Scientist: The target is a bacterial PF14024 domain protein: MNLEKFWSIIEQIKASDKPEEEIKEILKELQPDEIASYQVHFDTLHKTAYTWALWGAAYIIEGGCSDDGFIDFRYGLIAKGKSVYETALKDPDSLSALPNAWLSNELFGYSALDIYEEKTSKDMPRKDFEAPDSPVGEEWDFNDESENRKKLPKLMEMYWK

The starting minibinder is: MTAEEADAEIDRIMATYGPEEALALIRKLRREYNMENLLGGGDPRKLLPASPALKAFVRKHFRQ

In silico complex, binder last:
């Protein structure tokens, strides 16, 4: 599948209370090679979102965010759909427009893997996925309030109280 | 404060306050715990994780 098809699938579930469950019903209707192709897009988008600016946002929103916590935050970010994802990638402060930006969704990261195994009785073959050595962009001290207010003023106003 | 003590206080907050106030208090407690851990030479990768109970609370009240 192409990226447009990937996002069209996400659009069907982005308003769900349980996107990690509803996505499975859509994925079950796909052939195993299409499910694997969905996961290639998912992994690419997840890697692309590995930025210091988004991590700083997650840190402010969650009151701290480990590397494992940031993995789950980015799963949830993808689940919010193309518009939220692309806007947040360019400007993480845009997440202040959501009623609650605690997006962490660990289970959403495994939905396609679970369905592939269910349909084939095998683990999904995945391309060699190398985690980036470091996030893209400018690193800063996420405990530095002055720098946080400079970089992410709307999130700081909303969540740093 | 230990991680176990922080998680226990988070549980108490979730049981005591309405969802929005609870989450605000939890965010503040987590930030204070994590800042204290980092100042003591703690590993940034070992910040206080969200417990299963906290994850369920956020999912139930804040749509994830």
């Amino acid at each position: 599948m192409n990226l447009e098809k990937f996002w069209s699938i996400i659009e069907q579930i982005k308003a769900s209370d349980k996107p990690e469950e509803e996505i499975k019903e859509i994925l079950k209707e796909l052939q195993p090679d299409e499910i694997a192709s969905y996961q290639v897009h998912f992994d690419t988008l997840h890697k692309t979102a590995y930025t210091w600016a988004l991590w700083g946002a997650a840190y402010i929103i969650e009151g701290g965010c480990s590397d494992d916590g940031f993995i789950d935050f980015r799963y949830g970010l993808i689940a919010k759909g193309k518009s939220v994802y692309e806007t947040a990638l360019k400007d993480p402060d845009s997440l202040s427009a959501l009623p609650n930006a605690w997006l962490s969704n660990e289970l959403f990261g495994y939905s396609a893997l679970d369905i592939y195994e269910e349909k084939t009785s095998k683990d999904m073959p995945r391309k060699d996925f190398e985690a980036p050595d470091s996030p893209v962009g400018e690193e800063w001290d996420f405990n530095d309030e002055s720098e946080n207010r400079k970089k992410l003023p709307k999130l700081m106003e909303m969540y740093w109280k | 404060m230990t991680a176990e003590e922080a998680d226990a206080e988070i549980d108490r907050i979730m049981a005591t306050y309405g969802p929005e106030e609870a989450l605000a208090l939890i965010r503040k407690l987590r930030r204070e715990y994590n800042m204290e851990n980092l100042l003591g030479g703690g590993d940034p990768r070992k910040l206080l994780p969200a417990s299963p109970a906290l994850k369920a609370f956020v999912r139930k009240h804040f749509r994830q």

All structures and outcomes here are computed predictions, not laboratory measurements.

The first round changes the binder's second helix with Arg27→Trp. What happens?

Colleague: Arg27 lies against target Ile61 and Tyr159 and hydrogen-bonds to the Ile61 backbone. With tryptophan, the design is far less likely to bind, by the model. No reliable placement of the binder emerges, perhaps because the rigid ring is too bulky here.

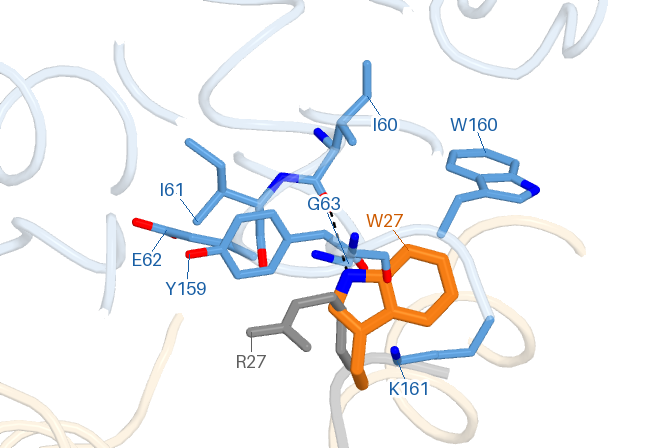
Arg27→Trp, with the old side chain gray, the new one orange, and target residues including Ile61 and Tyr159 blue. The close-ups each come from a single predicted structure, whose polar contacts are dashed; a bond that most other predictions lack is treated as absent in the text.

Scientist: What about Leu23→Tyr, in the same helix?

Colleague: Leu23 rests on target Trp102. The model rates this variant less likely to bind. Tyrosine keeps that contact, reaches target Tyr159 and hydrogen-bonds to target Asn100, but binder Arg27 loses its bond to target Ile61. The larger ring may push its neighbors out of position.

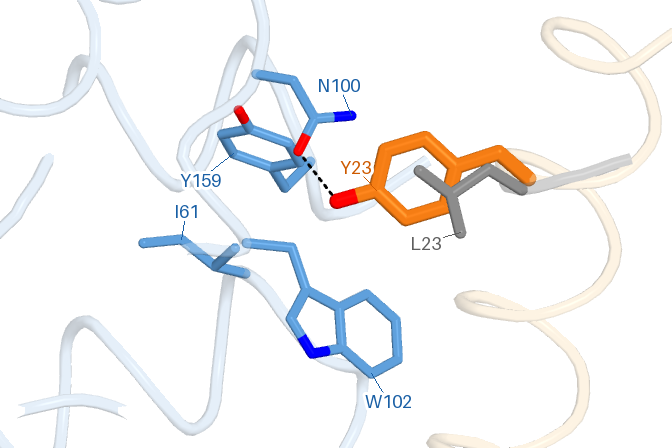
Leu23→Tyr beside target Asn100, Trp102 and Tyr159.

Scientist: And Leu54→Val, in the third helix?

Colleague: Leu54 also leans on target Trp102. The predicted chance of binding stays about level, so the starting design remains the baseline. Valine only grazes the ring, suggesting that close contact from this position is dispensable.

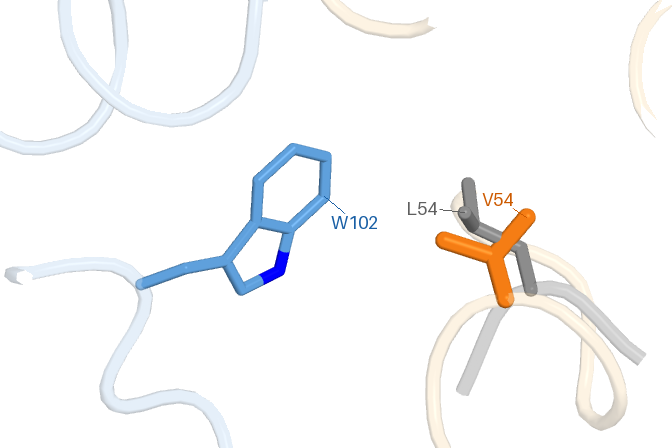
Leu54→Val next to target Trp102.

Scientist: What does Gln64→Lys do at the binder's tip?

Colleague: Gln64 only brushes target Asp17, Asn100 and Leu103. The change makes binding more likely, by the model, and joins the baseline. Lysine settles against Asp17, while binder Arg63 loses its salt bridge there. Extra positive charge may suit this acidic spot, though the contacts don't clearly explain the gain.

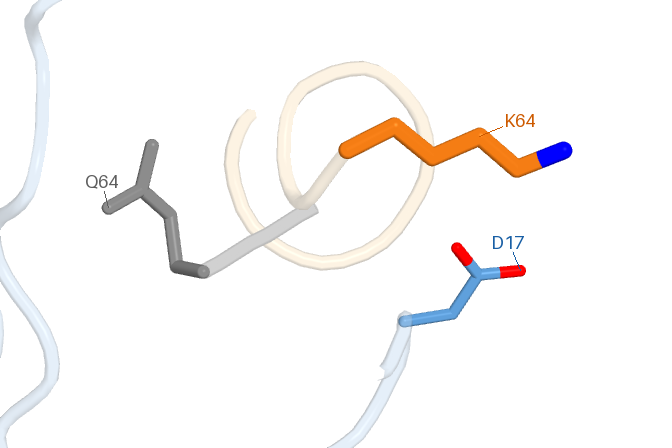
Gln64→Lys near target Asp17, with the old binder laid onto the new pose.

Scientist: How does Leu47→Ala fare, in the loop before the third helix?

Colleague: Leu47 touches target Tyr59, Gly64 and Cys65. The alanine version is more likely to bind in the model and becomes the baseline. It keeps the Gly64 and Cys65 contacts, and binder Pro44 now meets target Trp55, Tyr59 and Phe142. A smaller side chain probably lets the loop seat its proline against those aromatic rings.

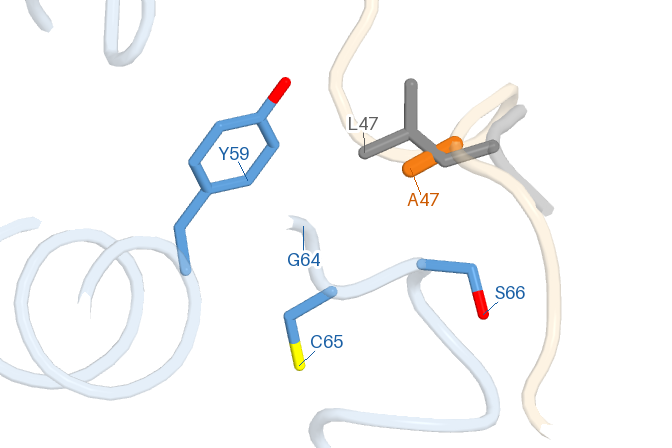
Leu47→Ala with target Tyr59, Gly64, Cys65 and Ser66.

Scientist: And the loop change Leu38→Val?

Colleague: Leu38 has only glancing contact with target Tyr59 and Asn143. Binding is predicted to be about as likely as before, and leucine stays. Valine just skims Asn143, consistent with a peripheral position.

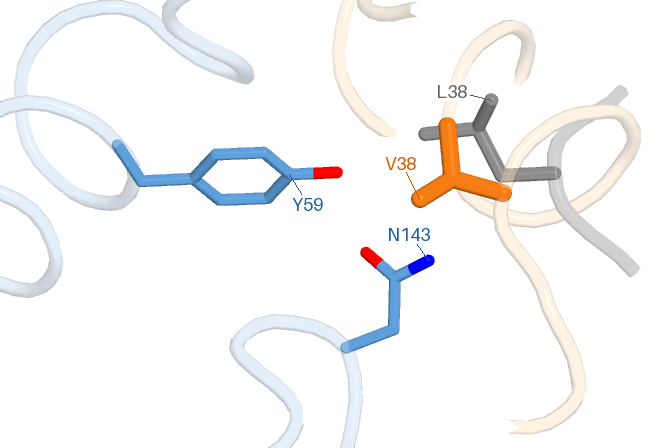
Leu38→Val near target Tyr59 and Asn143.

Scientist: What comes of Arg31→Pro, in the second helix?

Colleague: Arg31 contacts target Gly63 and Trp160, shares a backbone-to-backbone hydrogen bond with Gly63, and bonds to the backbone of target Lys161. Proline leaves the design far less likely to bind, by the model. The complex has no dependable predicted arrangement. Proline lacks an amide hydrogen and probably distorts the helix where the two backbones meet.

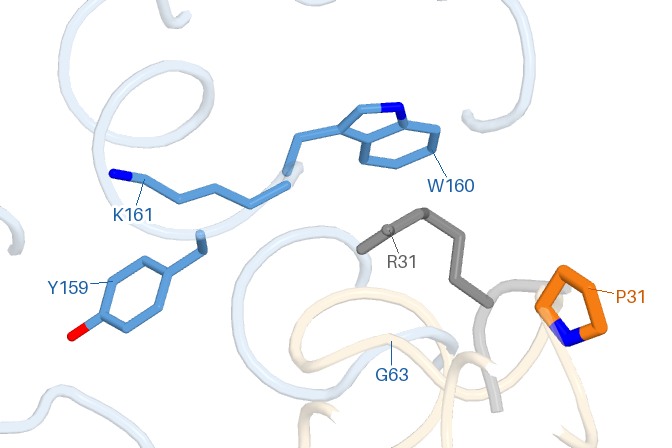
Arg31→Pro laid onto the earlier design's pose, with target Gly63, Trp160 and Lys161.

Scientist: How about Arg27→Lys?

Colleague: The baseline's Arg27 still bonds to the target's Ile61 backbone and touches Ile61 and Tyr159. By the model, binding becomes much less likely. Lysine lies against target Trp102 instead, while binder Arg30 and Arg31 lose packing against target Gly63, and binder Ala47 against target Gly64. Positive charge alone seems insufficient, and side-chain shape may govern how the helix sits.

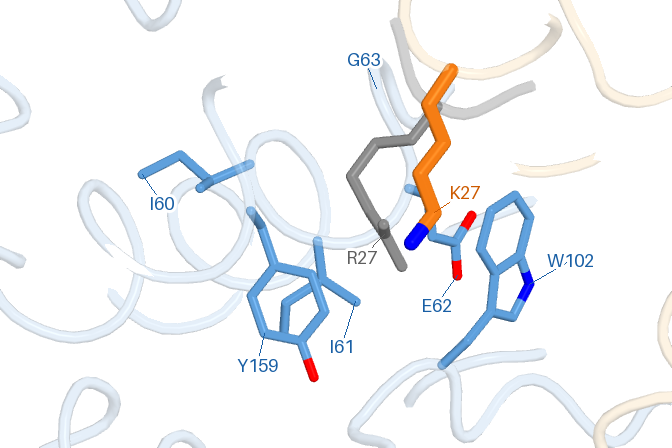
Arg27→Lys among target Ile61, Gly63, Trp102 and Tyr159.

Scientist: And Asn34→Ile, farther along that helix?

Colleague: Asn34 hydrogen-bonds to the backbone of target Gly63. This variant comes out less likely to bind in the model. Isoleucine reaches target Tyr59, but its side chain cannot make that bond. Binder Arg31 also loses its bond to Gly63, and binder Pro44 leaves Tyr59, so the new hydrophobic contact appears a poor trade.

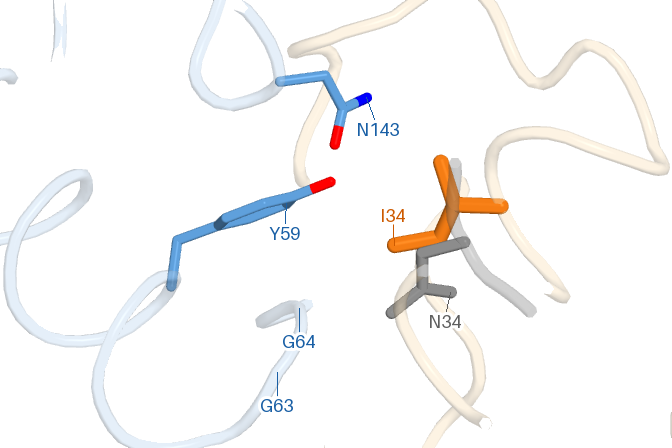
Asn34→Ile beside target Tyr59, Gly63 and Gly64.

Scientist: This round combines Arg31→Glu, Met35→Lys, Arg59→Gln and Arg63→Lys. What follows?

Colleague: In the second helix, Arg31 engages target Gly63, Trp160 and Lys161, and Met35 touches target Asn143 and Trp160. Arg59, in the third, meets target Leu107. In the tail, Arg63 bonds to the target's Asp17 backbone and pairs with its Glu20. Together, the changes make binding far less likely, by the model.

Binder Glu31 loses the Lys161 bond and sits near the like-charged target Glu145, with which binder Lys35 forms a salt bridge. Binder Gln59 leaves Leu107, and binder Lys63 keeps Glu20 but trades Asp17 for target Pro19. Repulsion may contribute, but this round alone cannot single out a cause.

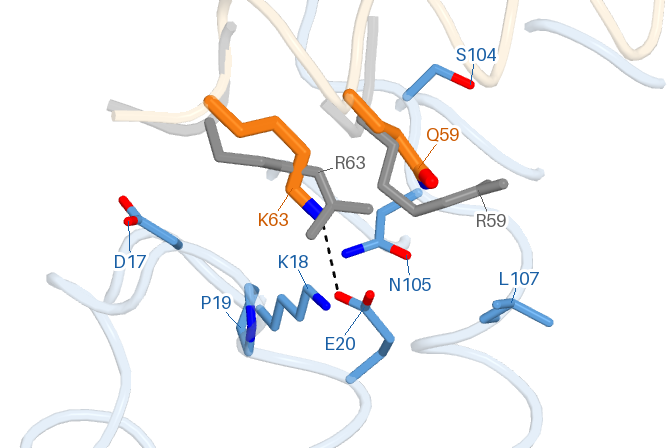
Arg63→Lys and Arg59→Gln with target Asp17, Pro19, Glu20 and Leu107.

Scientist: What about Asn34→Trp?

Colleague: Asn34 supplies that hydrogen bond to target Gly63. The model finds the tryptophan design much less likely to bind. The ring spreads over target Tyr59, Gly64 and Cys65, but the bond disappears and binder Pro44 again loses Tyr59. As with isoleucine, added packing apparently cannot replace a small polar group.

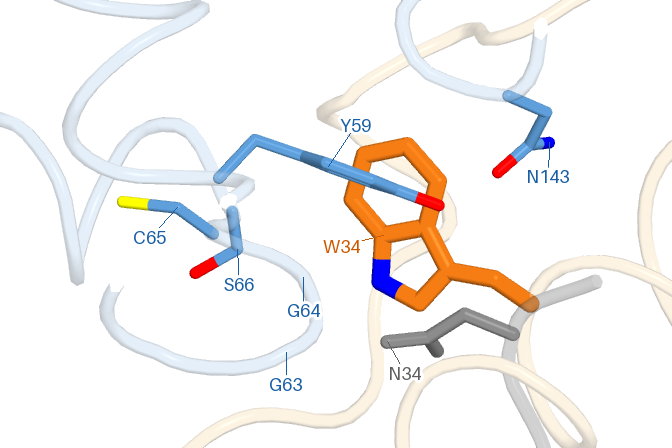
Asn34→Trp with target Tyr59, Gly63, Gly64 and Cys65.

Scientist: And Ala47→Asn, back in the loop?

Colleague: Ala47 sits against target Gly64 and Cys65. The modelled likelihood of binding falls sharply. Asparagine adds a hydrogen bond to the Cys65 backbone and contacts with target Tyr59 and Ser66. However, binder Pro44 loses Tyr59, and binder Lys55 loses its salt bridge to target Asp72. Like leucine, asparagine may keep the proline from seating fully.

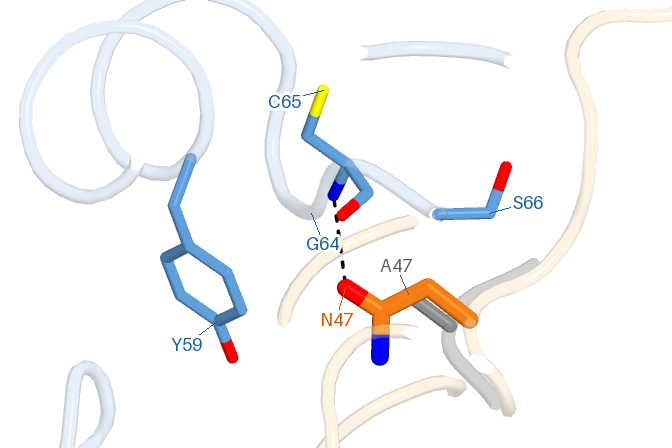
Ala47→Asn beside target Tyr59, Gly64, Cys65 and Ser66.

Scientist: What does Arg31→Glu do alone?

Colleague: Arg31 holds target Gly63, Trp160 and the Lys161 backbone. With glutamate, the design is far less likely to bind, by the model. The Gly63 and Trp160 contacts survive, but the Lys161 bond goes, plausibly because a carboxylate cannot donate a hydrogen bond as arginine does. This change could by itself account for the combined round's decline.

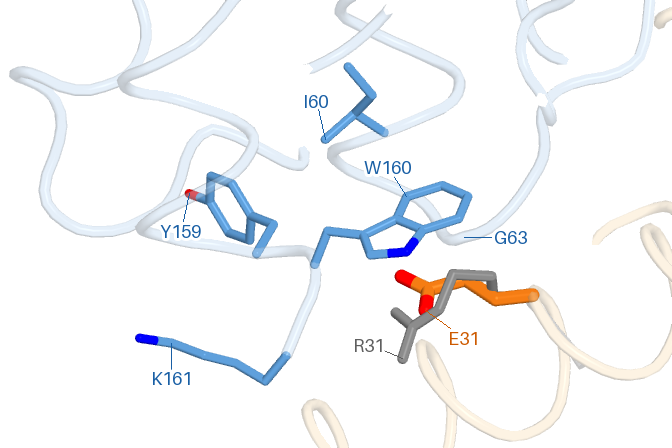
Arg31→Glu near target Gly63, Trp160 and Lys161.

Scientist: And Met35→Lys alone?

Colleague: Met35 lies along target Asn143 and Trp160. The model sees essentially no difference in how likely binding is, so methionine stays. Lysine keeps Asn143, loses Trp160 and gains a salt bridge to target Glu145, effects that may cancel.

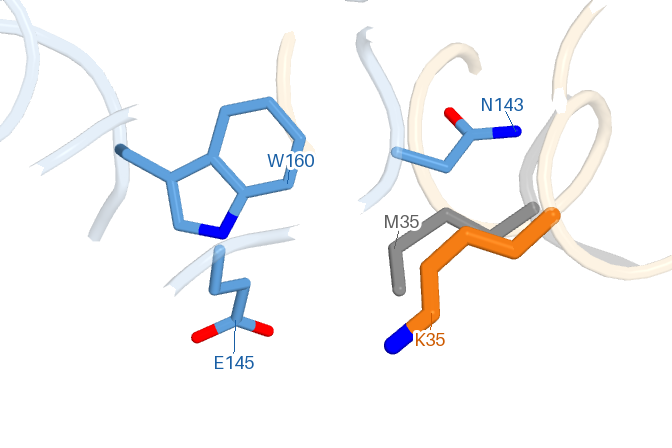
Met35→Lys with target Asn143, Glu145 and Trp160.

Scientist: How do Arg27→Ile, Leu39→Pro, Phe62→Ile and Lys64→Gln fare together?

Colleague: Arg27 contacts target Ile61 and Tyr159, while the loop's Leu39 has no lasting target contact. In the tail, Phe62 touches target Asn100, and Lys64 by now only brushes target Asp17, Lys80 and Pro99. This design is more likely to bind, by the model, and all four changes enter the baseline.

Binder Ile27 nestles against target Glu62, Trp102 and Tyr159. Binder Pro39 stays clear of the target, Ile62 keeps the Asn100 contact, and the restored Gln64 bonds to the target's Trp102 backbone and touches its Leu103. Binder Arg63 loses its pairing with target Glu20. A compact hydrophobic residue may fit position 27 better than tryptophan or lysine, making arginine's hydrogen bond unnecessary, but no single change can take the credit.

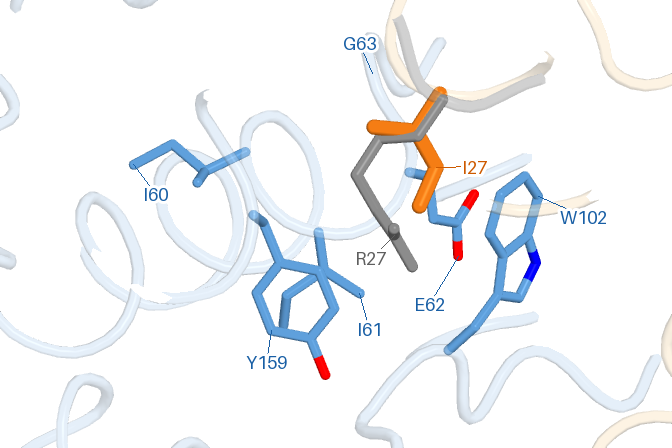
Arg27→Ile among target Ile61, Glu62, Trp102 and Tyr159.

Scientist: What about Ile10→Val, Gly41→Pro, Val58→Leu and Arg63→Gly together?

Colleague: Ile10, in the first helix, makes no consistent target contact, and the loop's Gly41 grazes target Asp141. Val58, in the third helix, rests on target Trp102, and Arg63 forms a salt bridge with target Asp17. Binding is less likely in the model, so the baseline stands.

On the binder, Val10, Pro41 and Leu58 behave much like their predecessors, but Gly63 scarcely reaches Asp17, and Ile27 loses target Glu62. The missing salt bridge is a plausible cause, though it is not tested separately.

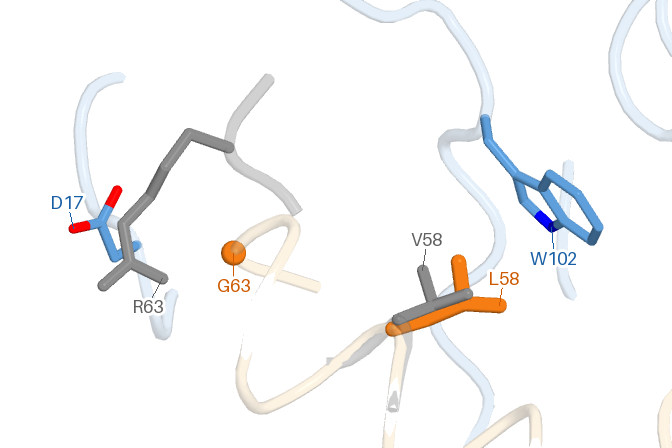
Arg63→Gly and Val58→Leu near target Asp17 and Trp102, with the old binder laid onto the new pose.

Scientist: Which design ranks highest overall?

Colleague: The one carrying Arg27→Ile, Leu39→Pro, Leu47→Ala and Phe62→Ile, with position 64 back to glutamine. By the model, it is far more likely to bind than the start, and its interface is confidently predicted.

Its sequence is: MTAEEADAEIDRIMATYGPEEALALIIKLRREYNMENLPGGGDPRKALPASPALKAFVRKHIRQ

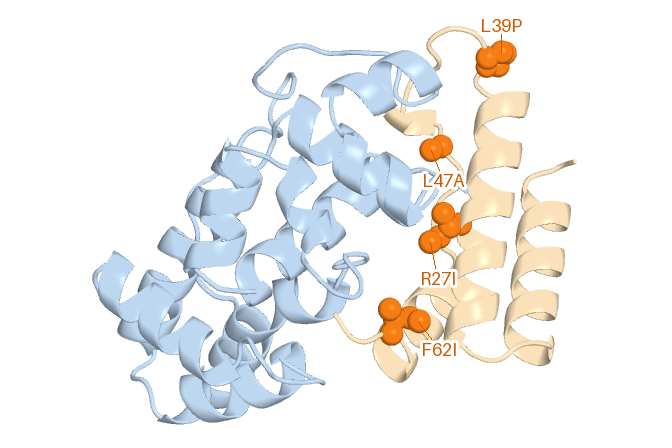
The whole final complex, with the target pale blue, the binder pale orange, and side chains that differ from the start as orange spheres.

Scientist: So what does this target want from a binder?

Colleague: The predictions favor a helix that hydrogen-bonds to exposed target backbone. Binder Arg30, Arg31 and Asn34 engage the target's stretch from Glu62 to Gly64, and Arg31 also reaches the backbone of target Tyr159 and Lys161. Hydrophobic binder residues Leu23, Ile27, Leu54 and Val58 gather around target Trp102. A small alanine at binder position 47 appears to let Pro44 meet the target's Trp55, Tyr59 and Phe142. Positive side chains complement acidic patches, with binder Lys55 pairing with target Asp72 and Glu106, and binder Arg63 with target Asp17.

On the binder, the model tolerates lysine at 35 and valine at 38 or 54. It disfavors tyrosine at 23, tryptophan or lysine at 27, proline or glutamate at 31, isoleucine or tryptophan at 34, and asparagine at 47. Several of those add contacts of their own while their neighbors lose some, so the predictions favor side chains that fit without disturbing the surrounding hydrogen bonds and packing.